The target is the bacterial CRISPR-associated protein Cmr5: MKKRIENYIEKAIKLIEEDLSNKKIESLSSAFNGYISSFGAALIQSDLKIAVALFENKKSSKKADSTYLMNLILRLIDENAEEDMLLKYIINSDENEKALKNKIKDAAIAVKLAIRTFDLKDE

The starting nanobody, numbered sequentially rather than by an antibody scheme: QVQLQESGGGSVQAGGSLTLSCAASGYIDGFKIMGWFRQAPGKENEGVAAIIVSDGSTTYADSVKGRFTISRDNAKDTVYLRMNSLKPEDTAIYYCASFIYSYRTGDLDDYWGQGTQVTVSS

Backbone model:
């Protein structure tokens, strides 16, 4: 397994535990598995900014908060980020877009794996 | 502030075609993505097609690739969705959306139209 992904898994587990403890989220929705898998597919098939915009939109508020998943990815790729949204971070970044896309893909893989270590709630 | 107005929805038989339009009013100098989303009854909002305004890059949901085309008229600040070979499963309310990062303020906001119904009968 790629070393960056291993590091992101460890960090993602810790962040999710903290977010649950601090009530940033009440629970991990079972829909999160579907959302993170769909995001991974969108990254392969789409421009990076479009893929993220699809998952940070305000119109889809129904089940899981896919905006939380994008925020989690942001915290994995840059713990010191000033931005509160992944799309905003990408737009402001001086990093090569291919390199940034690869980090975000690795973070999405790590989130998918980290979620499996938690009890998921149907809601 | 930006306002979006969809038009072109309606009823059509399977295999038919429709073209949706989305006119934007108001202006924000910024990085812009414009796109189409849809929501069928009892289902989640899903992205259909999107375009990056500055470079014309497009993306499509797998379910509509080869059938739908997004385009933009730069002169009129209008986005189109040409929908061909329509299927009953394309029945939904279609929303235009614009994601804008303002170069002046640094704000990132999304703007949504009211939606237009598309109904495809077999």
């Amino acid at each position: 397994m790629k070393k960056r992904i291993e590091n992101y898994i460890e960090k993602a587990i810790k962040l999710i535990e903290e977010d649950l403890s601090n009530k940033k989220i009440e629970s991990l929705s079972s829909a999160f598995n579907g959302y993170i898998s769909s995001f991974g597919a969108a990254l392969i098939q789409s421009d990076l900014k479009i893929a993220v915009a699809l998952f940070e939109n305000k119109k889809s508020s129904k089940k899981a908060d896919s905006t939380y998943l994008m925020n989690l990815i942001l915290r994995l790729i840059d713990e010191n980020a000033e931005e509160d949204m992944l799309l905003k971070y990408i737009i402001n970044s001086d990093e090569n877009e291919k390199a940034l896309k690869n980090k975000i893909k690795d973070a999405a893989i790590a989130v998918k794996l980290a979620i499996r270590t938690f009890d998921l709630k149907d809601e | 502030q930006v306002q979006l107005q969809e038009s072109g929805g309606g009823s059509v038989q399977a295999g038919g075609s429709l073209t949706l339009s989305c006119a934007a009013s108001g202006y924000i100098d910024g990085f812009k993505i414009m796109g189409w989303f849809r929501q069928a009854p009892g289902k989640e909002n899903e992205g259909v097609a999107a375009i990056i305004v500055s470079d014309g890059s497009t993306t499509y949901a797998d379910s509509v690739k080869g059938r739908f085309t997004i385009s933009r008229d730069n002169a009129k600040d209008t986005v189109y969705l040409r929908m061909n070979s329509l299927k009953p499963e394309d029945t939904a309310i279609y929303y235009c959306a614009s994601f804008i990062y303002s170069y002046r303020t640094g704000d990132l906001d999304d703007y949504w139209g009211q939606g237009t119904q598309v109904t495809v009968s077999s």

Every structure and every judgment of binding here comes from computation, not from experiment.

What happens with leucine in place of both Ile51 and Phe99, serine in place of Gly106 and alanine in place of Asp110? In that order, the old residues graze target Ile50, lie against target Ala53 and Asn57, make a backbone hydrogen bond to target Lys88, and bond to the backbone of target Lys58.

The mutant is about as likely to bind, by the model, so the starting nanobody remains the parent sequence. Leu99 keeps only target Ala53, and Ala110 has no steady partner. Ser106 preserves the backbone bond, which needs no particular side chain.

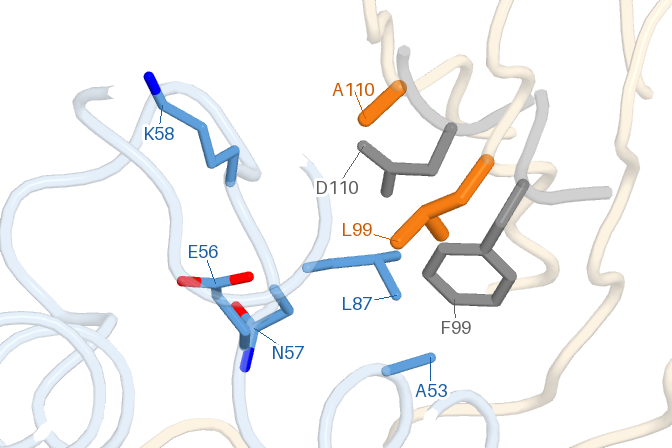
Leucine in place of Phe99 and alanine in place of Asp110, old side chains gray and new orange, with target Ala53, Asn57 and Lys58 among the blue residues. The close-ups each come from a single predicted structure, whose polar contacts are dashed; some don't hold up in repeat predictions, and the text doesn't count them.

How does the nanobody fare with arginine in place of both Lys32 and Gly106, alanine in place of Thr58 and isoleucine in place of Tyr101? Lys32 and Thr58 have no steady contact, Gly106 bonds to target Lys88, and Tyr101 touches target Lys88 and Ile91 while hydrogen-bonding to Asn92.

The calculation favors this mutant, and all four edits carry forward. Ile101 keeps target Ile91, while Arg106 rests against target Asn92 and makes a backbone hydrogen bond to it. That contact may help, but this mutant alone cannot assign the credit.

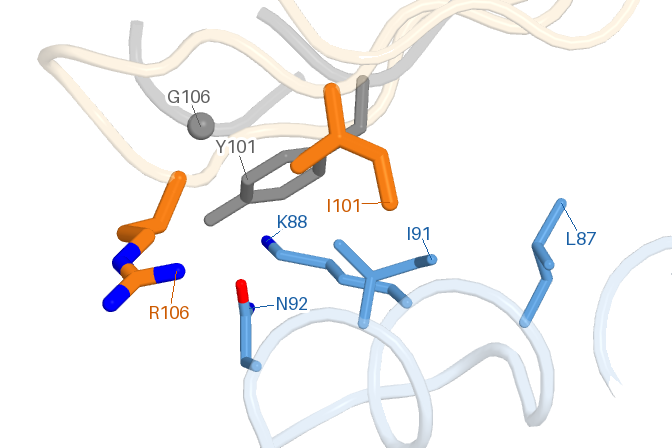
Isoleucine in place of Tyr101 and arginine in place of Gly106, beside target Lys88, Ile91 and Asn92.

What about valine in place of Asp110, which now only brushes target Lys58?

The edit is predicted to boost binding and joins the parent sequence. Val110 lightly touches target Met85, and binder Phe99 gains contact with target Ala53. A small nonpolar group probably suits the neighborhood of methionine better than a carboxylate without a firm partner.

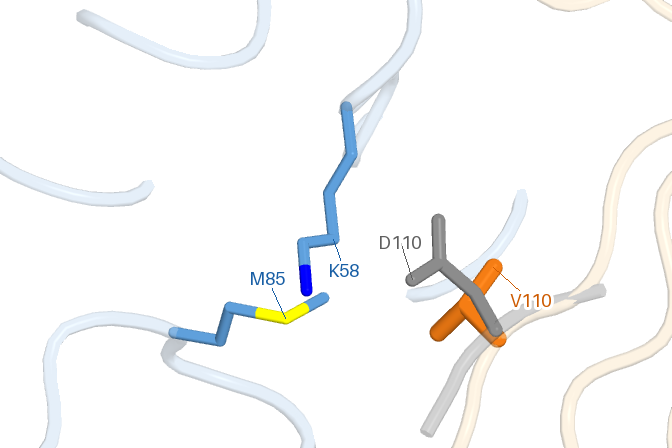
Valine in place of Asp110, with target Lys58 and Met85.

Does it matter if leucine stands in place of Ile101, which leans on target Ile91?

This mutant is more likely to bind, by the model, and is kept. Leu101 touches the same residue, while binder Phe99 gains target Glu56 and binder Arg106 regains its backbone bond to target Asn92. Moving the side chain's branch away from the backbone may let the CDR3 loop settle better.

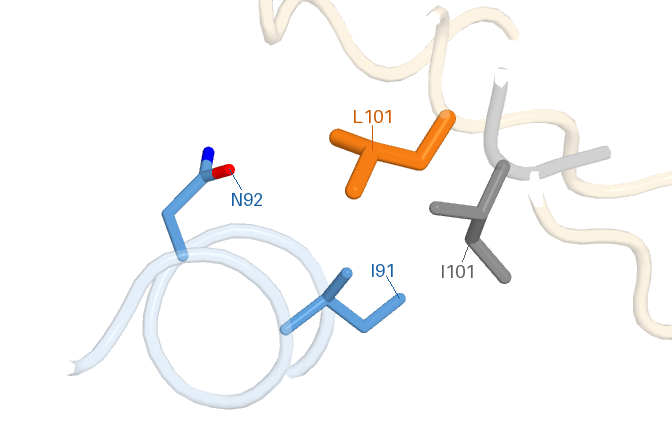
Leucine in place of Ile101, near target Ile91 and Asn92.

What follows from proline in place of Ile52, aspartate in place of Ser57, isoleucine in place of Leu101 and serine in place of Arg106? Ile52 contacts target Asp47 and Ile50, Ser57 grazes target Ile50, and the other two meet target Ile91 and Asn92, respectively.

The calculation strongly disfavors the combination, which is dropped. No reliable bound arrangement emerges, so there are no new contacts to read. Proline could distort CDR2, but the edits cannot be blamed separately.

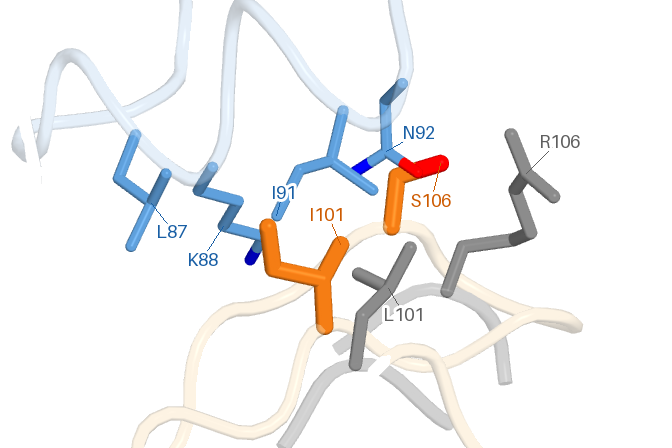
Serine in place of Arg106 and isoleucine in place of Leu101, overlaid on the parent's pose by target Ile91 and Asn92.

What is the effect of aspartate in place of Tyr103, a CDR3 residue with no steady target contact?

It is predicted to diminish binding, so tyrosine stays. Asp103 has no steady contact either. Binder Phe99 loses target Glu56 and binder Trp112 gains target Lys59, but these shifts do not clearly explain the result.

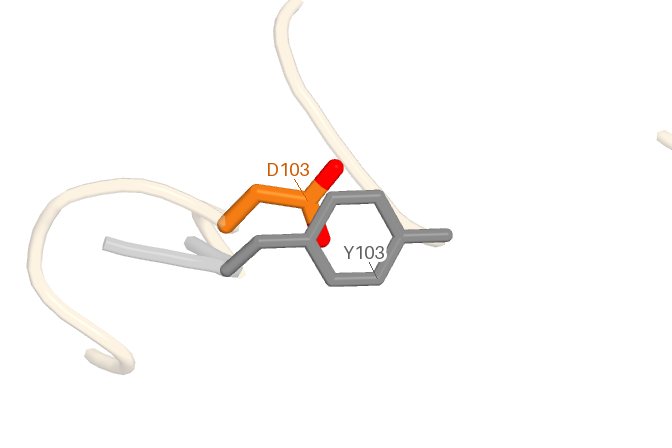
Aspartate in place of Tyr103, with no target residue near enough to draw.

How does tryptophan do in place of Thr59, which hydrogen-bonds to target Ser46 and sits against target Ile50 and Leu54?

By the model, the mutant is far less likely to bind, and it is set aside. Trp59 touches all three residues but lacks the hydrogen bond, and backbone bonds from binder Asn45 and Arg106 also disappear. The large ring probably fits this CDR2 site only by disturbing other contacts.

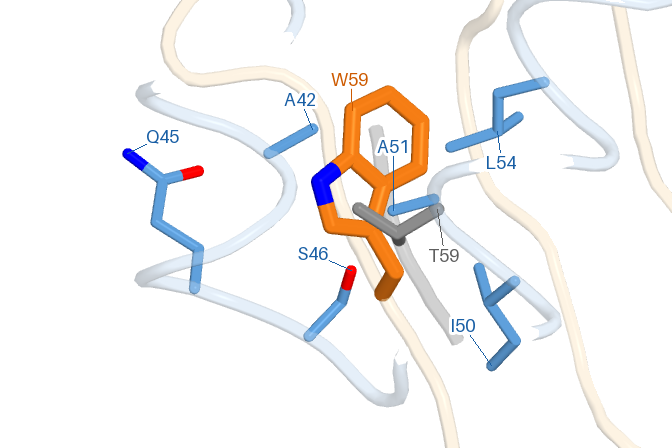
Tryptophan in place of Thr59, among target Ser46, Ile50 and Leu54.

What comes of glutamate in place of Phe31, phenylalanine in place of both Ile33 and Ala58, and glutamine in place of Asp107? Phe31 and Ile33, in CDR1, together cover target Lys49, Ile50, Ala53 and Ile91. Ala58 skims target Ser46 and Ile50, and Asp107 skims target Lys88.

These edits are predicted to diminish binding sharply, and none is kept. The model cannot place the mutant with confidence. Adding charge and bulk to a largely nonpolar contact is a plausible cause, though no edit is isolated.

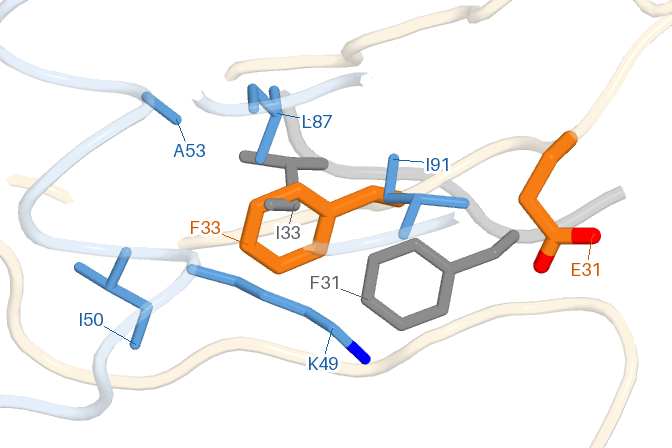
Phenylalanine in place of Ile33 and glutamate in place of Phe31, with target Lys49, Ile50, Ala53 and Ile91.

And with arginine in place of Phe31, leucine in place of both Ile33 and Phe99, and serine in place of Thr59? Phe31, Ile33 and Thr59 have the contacts just described, and Phe99 now lies against target Glu56, Met85 and Leu87.

This mutant is heavily disfavored by the calculation, leaving the parent sequence unchanged. Its placement is too uncertain to show contacts. Altering several packing residues at once may remove too much matching surface.

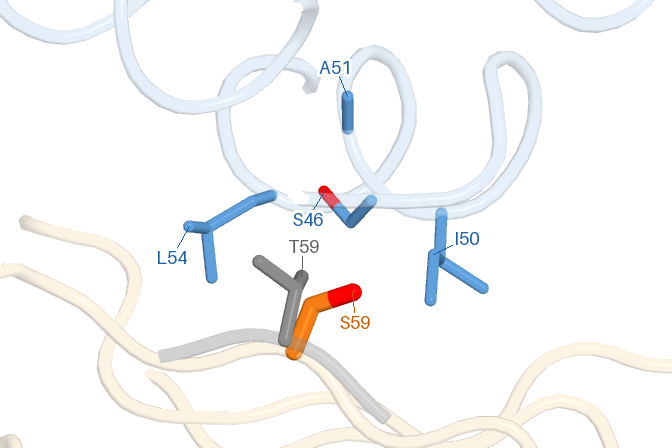
Serine in place of Thr59, overlaid on the parent's pose near target Ser46, Ile50 and Leu54.

What does threonine do in place of Ile28, a CDR1 residue without a steady target partner?

Predicted binding is essentially unchanged, and isoleucine stays. Thr28 also makes no lasting contact, which probably explains why the added polarity matters little.

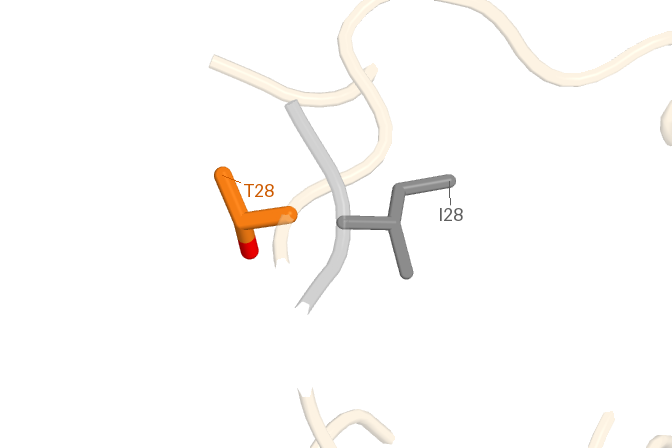
Threonine in place of Ile28, with no target residue within drawing range.

What about valine in place of Ser57, which makes only glancing contact with target Ile50?

The calculation strongly disfavors the edit, and it is discarded. Val57 still just grazes that residue, while binder Ile52 loses target Asp47 and binder Ala50 gains target Ile50. The contacts hardly explain so large an effect, although a branched side chain might strain the CDR2 loop.

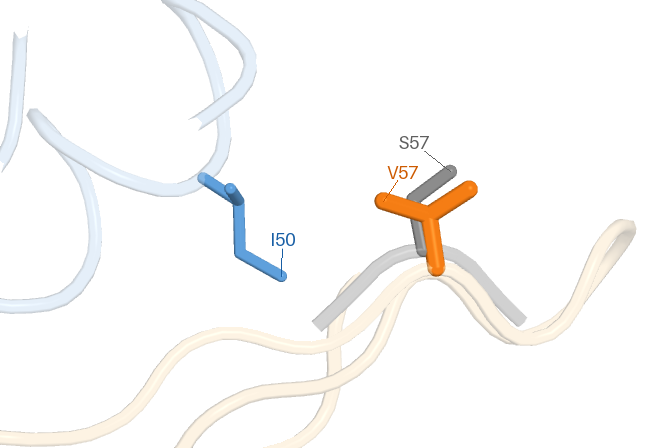
Valine in place of Ser57, next to target Ile50.

How does the nanobody respond to tyrosine in place of Leu101, which rests on target Ile91?

It becomes more likely to bind, by the model, and tyrosine enters the parent sequence. Tyr101 keeps that contact and reaches target Asn92 with packing and a hydrogen bond, although the backbone of binder Arg106 loses its own bond there. A ring tipped with a hydroxyl seems to suit these adjacent nonpolar and polar residues. Since this restores the starting residue, the earlier isoleucine was probably carried along by its companion edits.

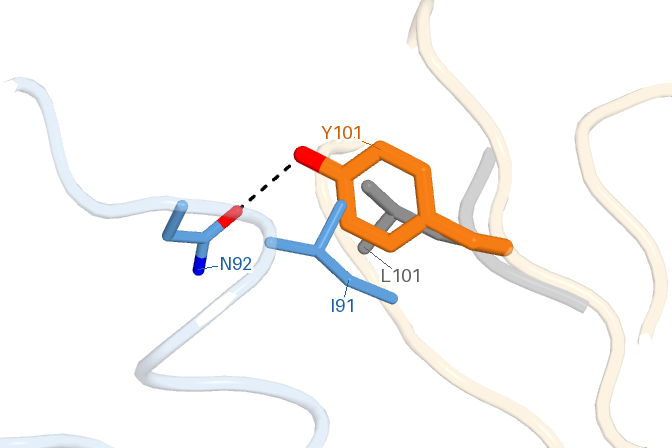
Tyrosine in place of Leu101, beside target Ile91 and Asn92.

What is the result of glycine in place of Phe99, whose ring sits among target Glu56, Met85 and Leu87?

The model finds this mutant far less likely to bind, so phenylalanine stays. Gly99 has no lasting contact with the target. Binder Ile33 also loses target Ile50, and binder Asn45 loses its hydrogen bonds to target Asn57. Removing the ring probably leaves a gap that loosens the surrounding interface.

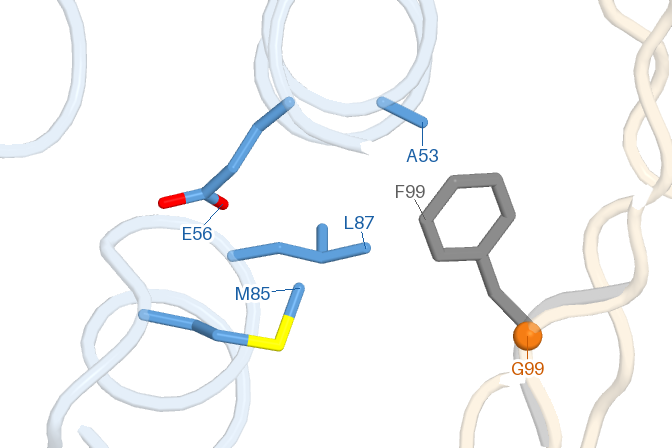
Glycine in place of Phe99, with target Ala53, Glu56, Met85 and Leu87.

What happens with glycine in place of Arg106, which lies along target Asn92 and hydrogen-bonds to its backbone?

The edit is predicted to diminish binding greatly, so arginine remains. Gly106 only brushes target Lys88 and Asn92. This reversal isolates the arginine's contribution, which likely comes from its long reach and its ability to donate a hydrogen bond to a backbone carbonyl.

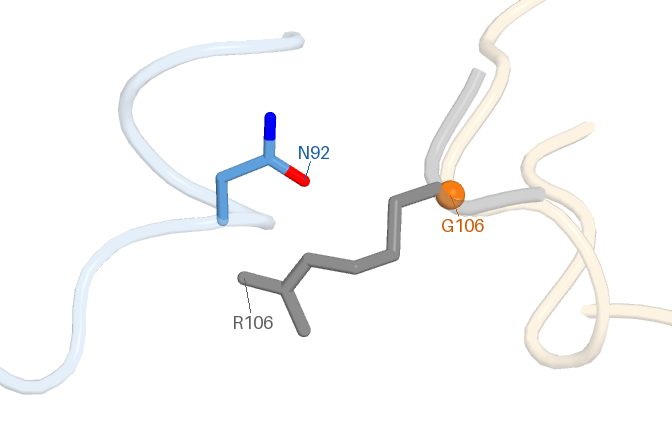
Glycine in place of Arg106, next to target Asn92.

How does methionine fare in place of Asp107, which now forms a salt bridge with target Lys88?

It is strongly disfavored by the calculation and is not kept. Met107 merely skims the lysine. An uncharged side chain cannot replace the ion pair, and that loss is the likely cost.

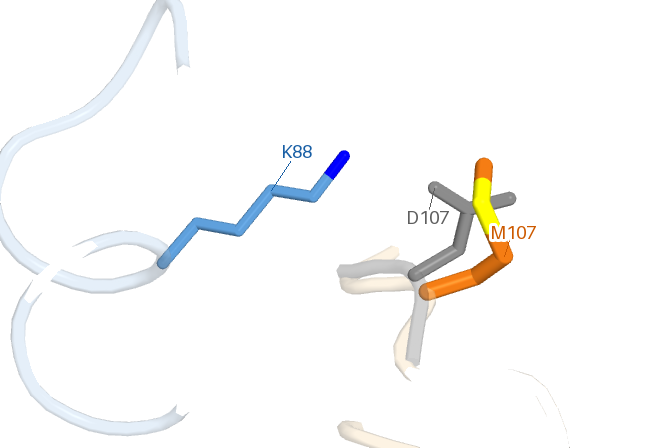
Methionine in place of Asp107, beside target Lys88.

What follows from threonine in place of Ile28, asparagine in place of Ser57, glycine in place of Arg106 and glutamate in place of Val110? Ile28 has no regular partner, Ser57 grazes target Ile50, Arg106 bonds to the backbone of target Asn92, and Val110 rests on target Met85.

By the model, this mutant is much less likely to bind, and the parent sequence stands. The nanobody shifts on the target. Glu110 meets target Asn57 and Lys58 instead of Met85 and bonds to the lysine's backbone, while binder Asn57 and Gly106 make only faint contacts and Thr28 no steady one. Glycine at 106 is costly on its own and may account for much of the result, so the other edits are hard to judge.

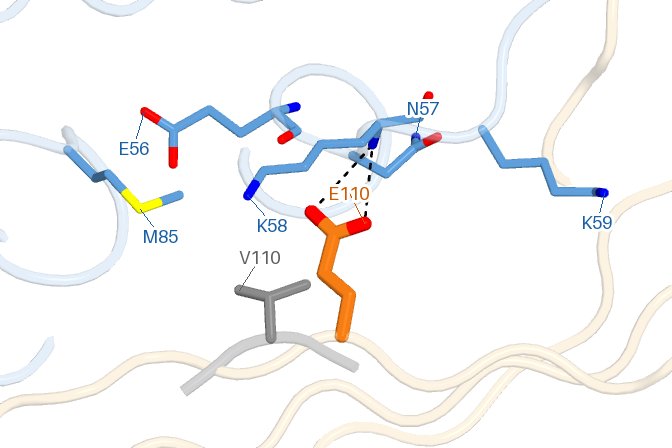
Glutamate in place of Val110, with target Asn57, Lys58 and Met85.

What comes of isoleucine in place of Ala50, leucine in place of Ile52, phenylalanine in place of Tyr101 and tyrosine in place of Val110? Ala50 brushes target Ile50 and Leu54, and Ile52 leans on target Ile50. Tyr101 touches target Ile91 and hydrogen-bonds to Asn92, and Val110 contacts target Met85.

Together they are predicted to diminish binding, and all are dropped. The new isoleucine reaches target Ile50, Ala53 and Leu54, and Tyr110 adds target Lys58, but Leu52 only grazes its partners. Phe101 keeps the ring's packing without the hydrogen bond. The extra contacts may not make up for these losses, though no single edit can be blamed.

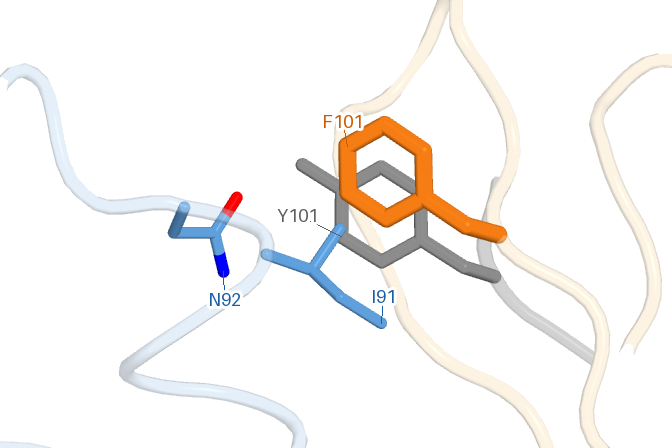
Phenylalanine in place of Tyr101, near target Ile91 and Asn92.

What does valine do in place of Phe99, which still contacts target Glu56, Met85 and Leu87?

The calculation heavily disfavors it, and phenylalanine is retained. Val99 just reaches target Leu87, and binder Asn45 loses its packing and backbone bond with target Asn57. Nonpolar character alone seems insufficient here, as valine, like glycine, is probably too small to fill the space.

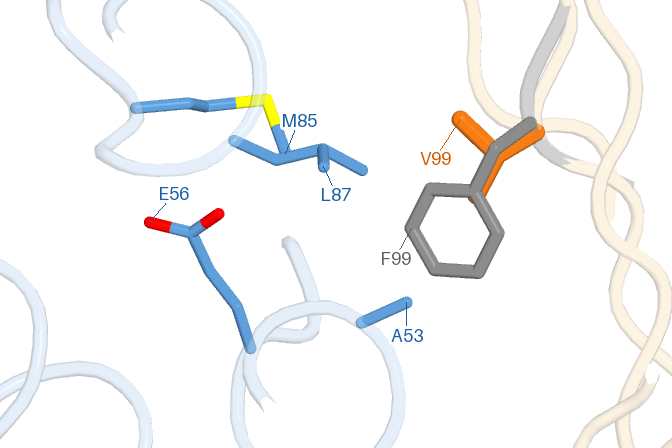
Valine in place of Phe99, among target Ala53, Glu56, Met85 and Leu87.

The best design overall is the parent sequence as it stands after the return of Tyr101: QVQLQESGGGSVQAGGSLTLSCAASGYIDGFRIMGWFRQAPGKENEGVAAIIVSDGSATYADSVKGRFTISRDNAKDTVYLRMNSLKPEDTAIYYCASFIYSYRTRDLDVYWGQGTQVTVSS

By the model, it is far more likely to bind than the starting nanobody, and its interface is predicted with confidence. It carries arginine in place of both Lys32 and Gly106, alanine in place of Thr58 and valine in place of Asp110.

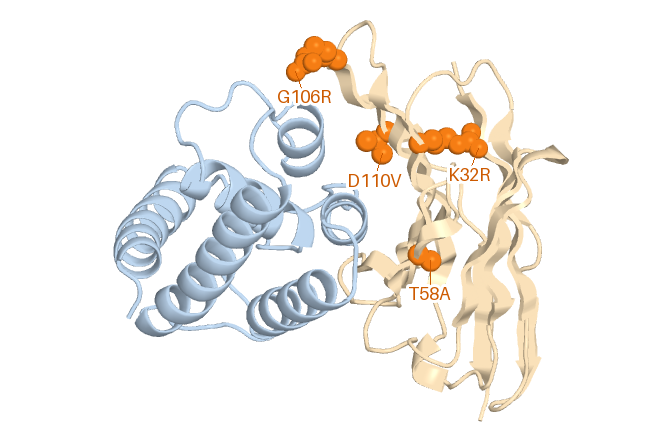
The whole final complex, with the target pale blue, the binder pale orange and the side chains that differ from the start as orange spheres.

Against Cmr5, the predictions favor a CDR3 that combines nonpolar packing with well-placed polar groups. They call for a large nonpolar side chain such as phenylalanine at 99, against target Glu56, Met85 and Leu87, and for tyrosine at 101 to span target Ile91 and Asn92. They favor arginine at 106 to reach the backbone of target Asn92, aspartate at 107 to pair with target Lys88, and valine over aspartate at 110, beside target Met85. Binder Leu108 and the framework residues Phe37, Asn45 and Trp112 also carry the modelled interface, though no mutant tests them.

Around target Lys49, Ile50 and Leu54, the predictions favor keeping the binder's nonpolar Phe31, Ile33 and Ile52, although these are edited only in combinations, and a compact Thr59 that hydrogen-bonds to target Ser46. They argue against glycine or valine at 99, removing the side chain at 106, losing the charge at 107 and putting a bulky ring at 59. Valine at 57 and aspartate at 103 are disfavored too, so a binder position with little target contact is not necessarily free to change.